# Fitting a minibinder to a Streptomyces DUF192 domain

The surface that the binder covered on its target, a DUF192 domain-containing protein from Streptomyces, consisted mostly of loops, with a few helix and strand residues. It offered nonpolar side chains, several arginines and exposed backbone groups.

Target sequence: MGWRDGTGTLRVGDGEAGGPGAFPVEVPVEIAASYRTRARGLLGRDGIDGAMLLTPCGSVHTFRMRFAIDVAYLDRRLRVIAVVPGMRPGRLGLPRPRARHVLEAEAGALERWGVRPGVRLVVDAPVTG

Starting minibinder, 91 residues: MVLKLSDFENGKIEIGKGTKVTKEFIKELFKEYPDEKNEALKEAPEEVKKQYPEIKDPKQLIELIKIYAIISVYAKEKGYSGAIIRLDFLN

Structure prediction before any mutation:
């Protein structure tokens, strides 16, 4: 998947099956694809509306951040591998070797949206090419 | 697949922009940044248990604590600016 920096819609699946299913949750997503945008992440902010997708990305840290976040690790097919809820500023998310993308949101948001291991996500955003 | 300390000690992982991680690299990193090492080691048990709740083996938990400290000190003091961390597995 070849996204570019921009904005889009994140859709959250309602089940664990590998087939097509309903995606009842839709939220705004910011795409951080360029090196500079990924390196900045959420630095300098006091929060985020919706989520940020960092891609490619194997993990994140919260050094110099001003608020806690939820972190989801996603495989190549946008399936959730793991979720770290409520990561406080000044912490490291341990990398996951299978991760290809990381999703960040305000603390508590991923639980509200049903983002948990095994869930499939869809990102509708501008792509390169 | 899970992180293993032996991969970090035996040069099977590159961190940042092509820095090979070895026992000597780890020793020099912690010698250069001892306060940062101690801070990371104080944080690490809670973070490892939170991030890897399925791991119960005390030996494996100790390894993950060391890995947390290595990556945290590197990311804070010598790594990329910003929020991303890159690890490249060489095998």
């Amino acid at each position: 998947m070849g996204w570019r920096d921009g904005t889009g819609t994140l859709r959250v699946g309602d089940g664990e099956a590998g087939g097509p299913g309903a995606f009842p949750v839709e939220v705004p997503v910011e795409i951080a694809a360029s090196y500079r945008t990924r390196a900045r992440g959420l630095l300098g902010r006091d929060g985020i509306d919706g989520a940020m997708l960092l891609t490619p990305c194997g993990s994140v840290h919260t050094f110099r951040m001003r608020f806690a976040i939820d972190v989801a690790y996603l495989d190549r097919r946008l399936r959730v591998i793991a979720v770290v809820p409520g990561m406080r500023p000044g912490r490291l998310g341990l990398p996951r070797p299978r991760a290809r993308h990381v999703l960040e949101a305000e603390a508590g948001a991923l639980e509200r949206w049903g983002v948990r291991p095994g869930v499939r996500l869809v990102v509708d955003a501008p792509v390169t090419g | 697949m899970v992180l293993k300390l032996s991969d970090f000690e035996n040069g099977k992982i590159e961190i940042g922009k092509g820095t090979k991680v070895t026992k000597e690299f780890i020793k020099e990193l912690f010698k250069e940044y001892p306060d940062e090492k101690n801070e990371a080691l104080k944080e690490a048990p809670e973070e490892v248990k939170k991030q890897y709740p399925e791991i119960k083996d005390p030996k494996q938990l100790i390894e993950l604590i060391k890995i947390y400290a290595i990556i945290s000190v590197y990311a804070k003091e010598k790594g990329y600016s910003g929020a991303i961390i890159r690890l490249d597995f060489l095998n």

All structures and binding changes described here came from a computational model, and none was measured. Each design was made by mutating the current lead, the best binder up to that point, and was compared with it.

## 1. L3K

L3K in the binder was predicted to weaken binding to the target. L3, in the N-terminal loop, had rested against target P95 and P97, whereas lysine found no lasting contact. Proline rings offer a nonpolar surface that probably suited leucine better. A new backbone hydrogen bond from binder Y80 to target H61 evidently did not compensate, and L3 stayed.

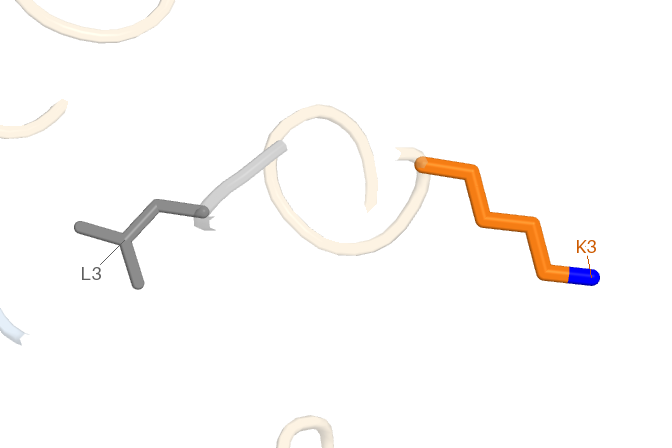
L3K is overlaid with the old side chain gray and the new one orange; target residues, blue in the close-ups, are too distant to appear here. Each close-up shows one of several predicted models, with close polar atoms joined by dashes; some don't hold up in repeat predictions, and the text doesn't count them.

## 2. E47D

When E47D was evaluated, it gave a looser predicted binder than the current lead. E47, in helix 3, had lain against target R91 and formed a salt bridge with it. Aspartate keeps the charge but is one methylene shorter, so reach may have mattered, although the mutant could not be placed reliably. E47 was retained.

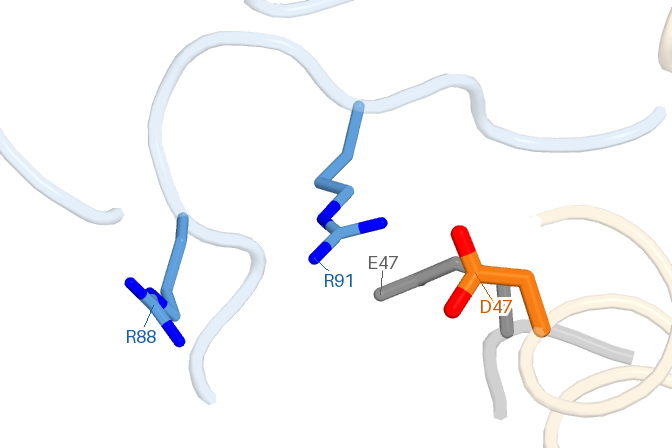
E47D is shown with target R88 and R91.

## 3. Q51W

As for Q51W, the binder ended up binding far worse in the model. From helix 3, Q51 had contacted target V84 and G93, hydrogen-bonded to the backbone of target L92 and L94, and bonded through its own backbone to target R96. The mutant had no dependable pose. Tryptophan probably could neither fit this space nor reproduce the amide's hydrogen bonds, and it was discarded.

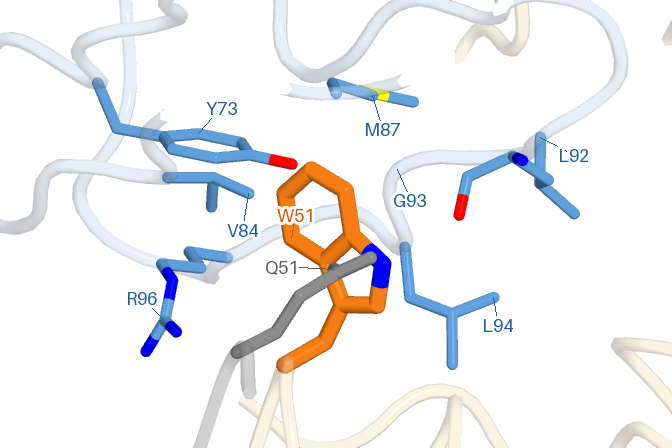
Q51W is shown among target Y73, V84, M87, L92, G93, L94 and R96.

## 4. V48Y

Introduced into helix 3, V48Y severely compromised the predicted affinity. Valine had made a nonpolar contact with target L94. The much larger tyrosine may have crowded the interface, but the modelled complex was too uncertain to show this. The current lead kept V48.

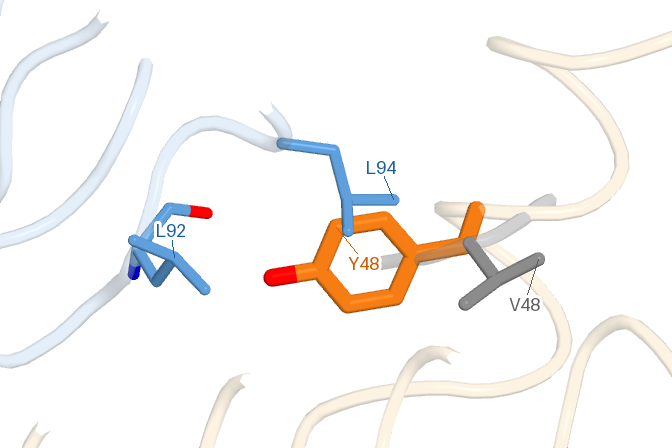
V48Y is laid onto the earlier pose beside target L92 and L94.

## 5. I62K

Under I62K, computed binding was better, and this design became the current lead. Neither residue at this helix 4 position touched the target steadily, and binder G82 lost its backbone hydrogen bond with target A39. The contacts therefore did not explain the gain.

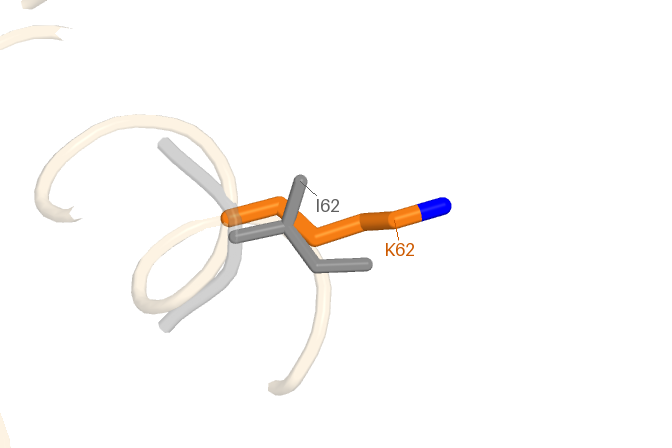
I62K is shown with no target residue near enough to draw.

## 6. I67L

After I67L, the binder showed a large predicted loss in affinity. I67, in helix 4, had only grazed target L94, and leucine made no steady contact. Binder E43 lost its packing against target R91 and binder K50 lost its hold on target P85, while contacts appeared with target Y35, H61 and L94. Moving the side-chain branch may have disturbed how the helices sat together. I67 was kept.

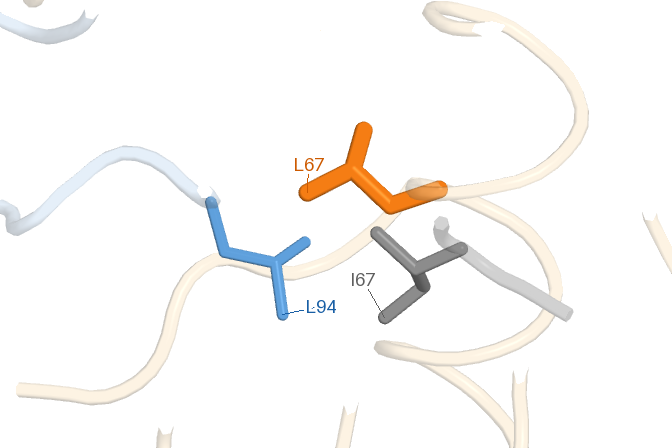
I67L is shown beside target L94.

## 7. E43Y

E43Y in helix 3 strengthened predicted binding and was carried forward. Glutamate had both packed against target R91 and formed a salt bridge with it; tyrosine kept only the packing. An aromatic ring can lie favorably against arginine, which may have been worth more than a second acid alongside binder E47.

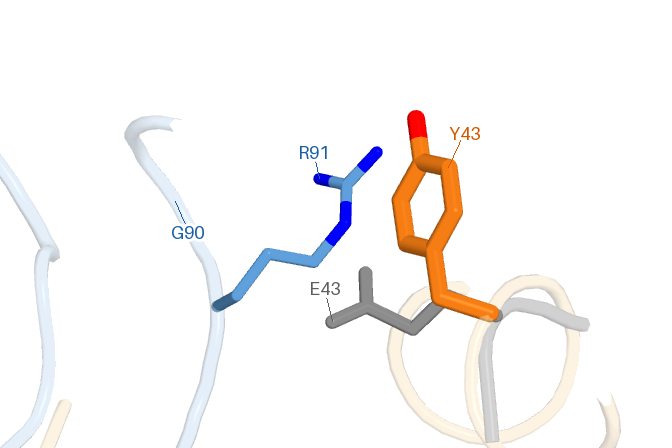
E43Y is shown with target G90 and R91.

## 8. I71L

On evaluation, I71L gave a binder predicted to be about as tight as the current lead. Both side chains reached from helix 4 to target L92 and P95, suggesting that this nonpolar patch accepted either shape. Binder I85 lost its packing against target S59 and V60 without evident cost. The current lead was unchanged.

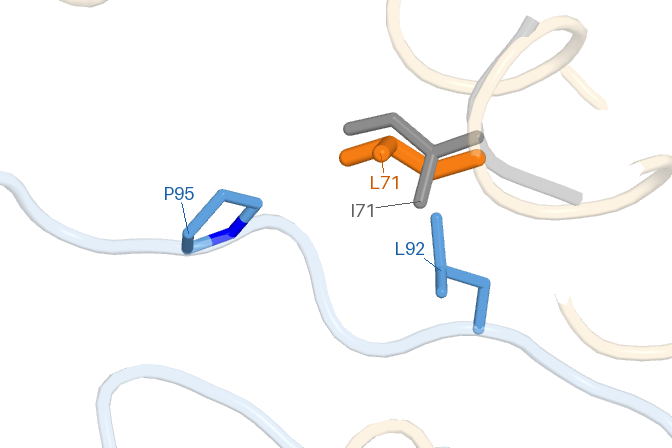
I71L is shown against target L92 and P95.

## 9. I71L+K76L+E77K+I85E

With I71L+K76L+E77K+I85E, the binder ended up binding better in the model, and all four mutations entered the current lead. In helix 4, L71 still met target L92 and P95, and position 77 still had no steady partner. L76 replaced lysine against target F63, plausibly a better match for an aromatic ring.

In the C-terminal loop, I85 had shared a backbone hydrogen bond with target S59 and contacted target S59, V60, H61 and L92. E85 lay against target Y35 instead. Binder I84 left target R38 and C57, and binder A83 lost its backbone bond with target H61. I71L alone had been neutral, but no single mutation could be credited with the gain.

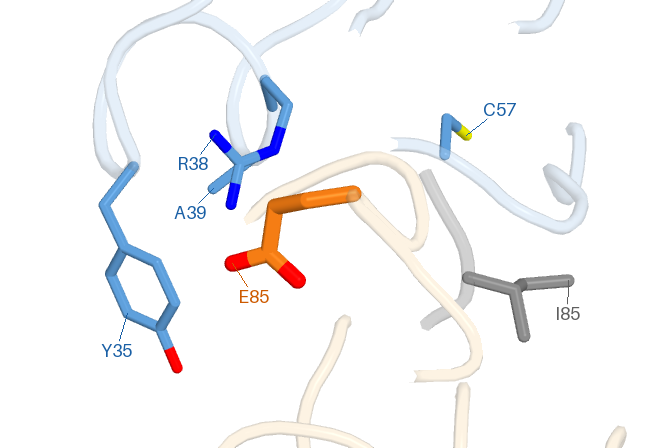
I85E is shown in overlay with target Y35, R38, A39 and C57.

## 10. L29A+L71F+E85T+L87D

Introduced together, L29A+L71F+E85T+L87D greatly reduced the computed affinity. No reliable pose emerged, and the set was dropped. Binder L71 and L87 had both covered target P95, E85 had met target Y35, and L29 in helix 2 had no steady target contact. Extra bulk at 71, a charge at 87 or looser internal packing at 29 might each have contributed, but the four effects could not be separated.

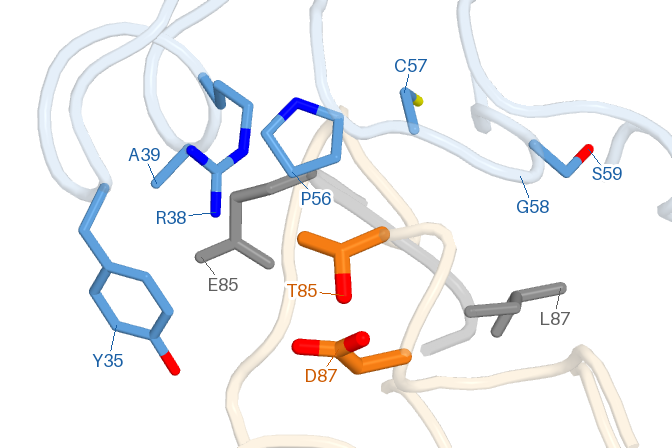
E85T+L87D is laid onto the earlier pose near target Y35, R38, A39 and P56 through S59.

## 11. L64T+E85M+R86S+L90V

Under L64T+E85M+R86S+L90V, predicted binding was worse, and the current lead stood. T64 in helix 4 pressed on target L94, which leucine had only brushed. In the C-terminal loop, M85 exchanged target Y35 for packing and a backbone hydrogen bond with target S59. S86 lost arginine's faint contacts with target P56, C57 and G58, and position 90 remained unengaged. Other contacts formed, including binder V48 with target L94, while binder Q51 lost target G93. These mixed changes did not identify the cause.

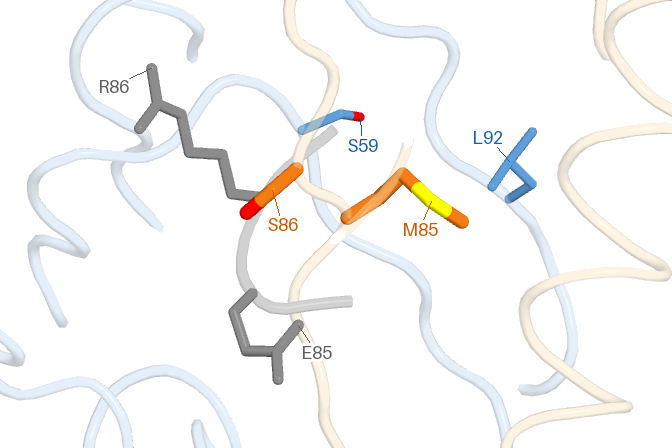
E85M+R86S is shown in overlay with target S59 and L92.

## 12. Y52F

After Y52F, predicted affinity was on a par with the current lead, which kept tyrosine. This loop residue still lay against target L94 and R96 but lost its hydrogen bond to the backbone of target P95. The hydroxyl therefore seemed to add little.

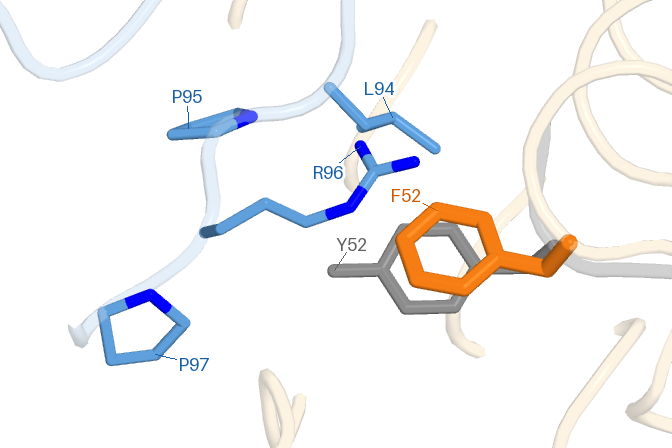
Y52F is shown with target L94, P95, R96 and P97.

## 13. A83S

A83S in the C-terminal loop left predicted binding about as it was and was not adopted. Alanine had skimmed target R38 and A39, and serine skimmed only A39. The pose shifted, and binder F89 met target P95. Such a lightly engaged position apparently accepted either small residue.

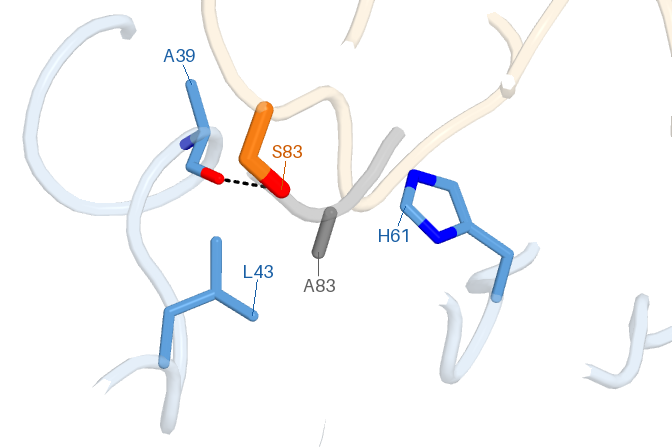
A83S is shown in overlay with target A39, L43 and H61.

## 14. K50S

Evaluation of K50S gave a binder expected to be about as tight as the current lead, which stayed in place. Serine lost the hydrogen bond from helix 3 to the backbone of target G86. Either that bond mattered little, or new packing of binder K17 and V48 against target Y35 and L94, respectively, offset it.

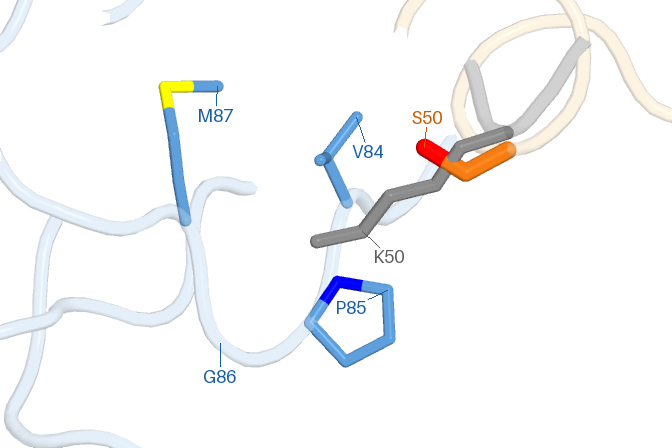
K50S is shown with target V84, P85, G86 and M87.

## 15. K50R+Y68Q+L71F+S81T

As for K50R+Y68Q+L71F+S81T, modelled binding ended up far worse, and the design, which had no trustworthy pose, was set aside. Y68 in helix 4 had covered target L92 and L94 and hydrogen-bonded to the L92 backbone. Binder K50 had bonded to target G86, and binder S81 had lightly touched target A39, R40, L43 and R64. Losing the ring at 68 or crowding target L92 and P95 with F71 were plausible causes, though neither was tested alone.

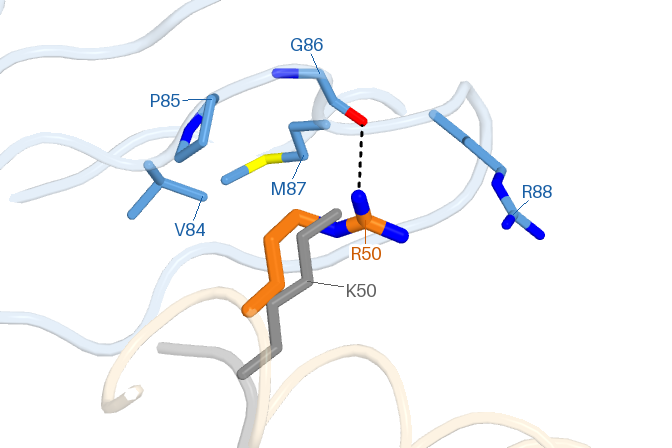
K50R is shown with target V84 through R88.

## 16. L90F

Introduced near the C terminus, L90F conserved the predicted affinity and was not carried forward. Neither side chain held a steady target contact. The pose moved so that binder F89 replaced binder L87 against target P95, perhaps an even nonpolar exchange.

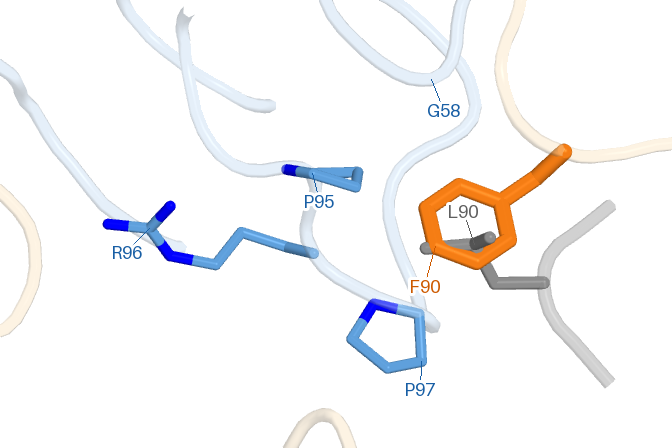
L90F is shown in overlay with target G58, P95, R96 and P97.

## 17. L64R

Under L64R, computed binding was far worse, so leucine stayed. Both residues made only glancing contact from helix 4 with target L94, and binder E85 lost target Y35. A charge near the nonpolar L94 may have been unfavorable, but the contacts did not account for so large a loss.

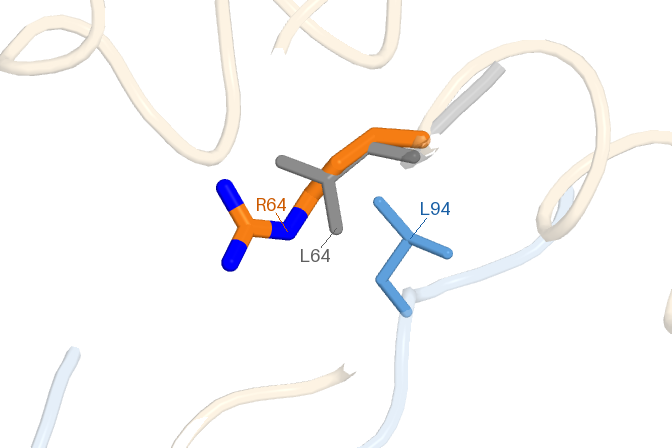
L64R is shown beside target L94.

## 18. L87F

After L87F, the binder showed roughly the same predicted affinity as the current lead. Phenylalanine kept this loop position's contact with target P95 and also reached target G58. The added contact brought no evident benefit, and L87 remained.

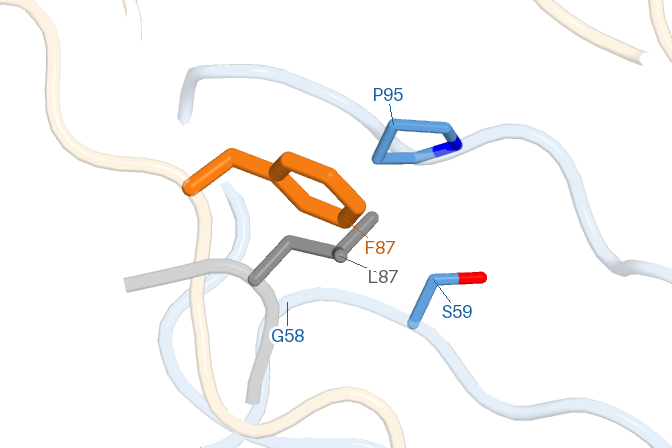
L87F is shown with target G58, S59 and P95.

## The final design and the target's preferences

The best binder was design 9, which carried E43Y+I62K+I71L+K76L+E77K+I85E. It was predicted to bind far better than the starting minibinder, with a confidently modelled interface.

Final sequence: MVLKLSDFENGKIEIGKGTKVTKEFIKELFKEYPDEKNEALKYAPEEVKKQYPEIKDPKQLKELIKIYAILSVYALKKGYSGAIERLDFLN

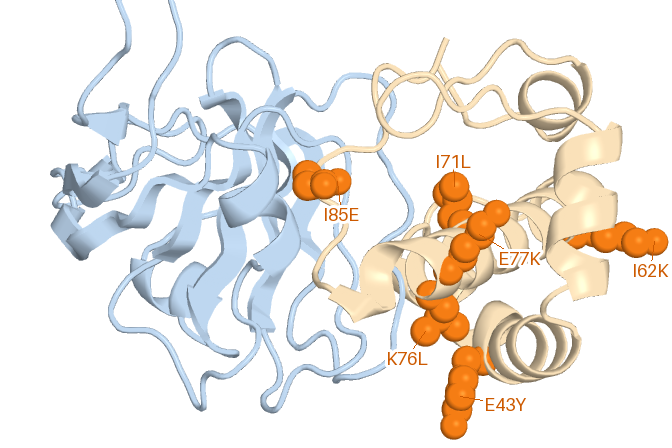
The final complex is shown with the target pale blue, the binder pale orange and the side chains that differ from the start as orange spheres.

The predictions favored a binder fitted closely to the target loop from R91 to P97. Target R91 was best served by tyrosine at binder position 43 and glutamate at 47. Binder Q51 and Y68 supplied hydrogen bonds to the loop's backbone. Its side chains were covered by leucine at binder position 3, an aromatic ring at 52, leucine or isoleucine at 71, and leucine or phenylalanine at 87. Alongside, binder A75, L76, Y80 and I84 covered target V60, H61, F63 and R64, and binder E85 met target Y35, although their individual contributions were not isolated.

The predictions disfavored lysine at binder position 3, a shorter acid at 47, and bulky aromatics at 48 or 51. Phenylalanine at 71 was suspect, though tried only in combinations. They also favored preserving binder L64 and I67, where arginine and leucine, respectively, were very costly despite scant contact with the target.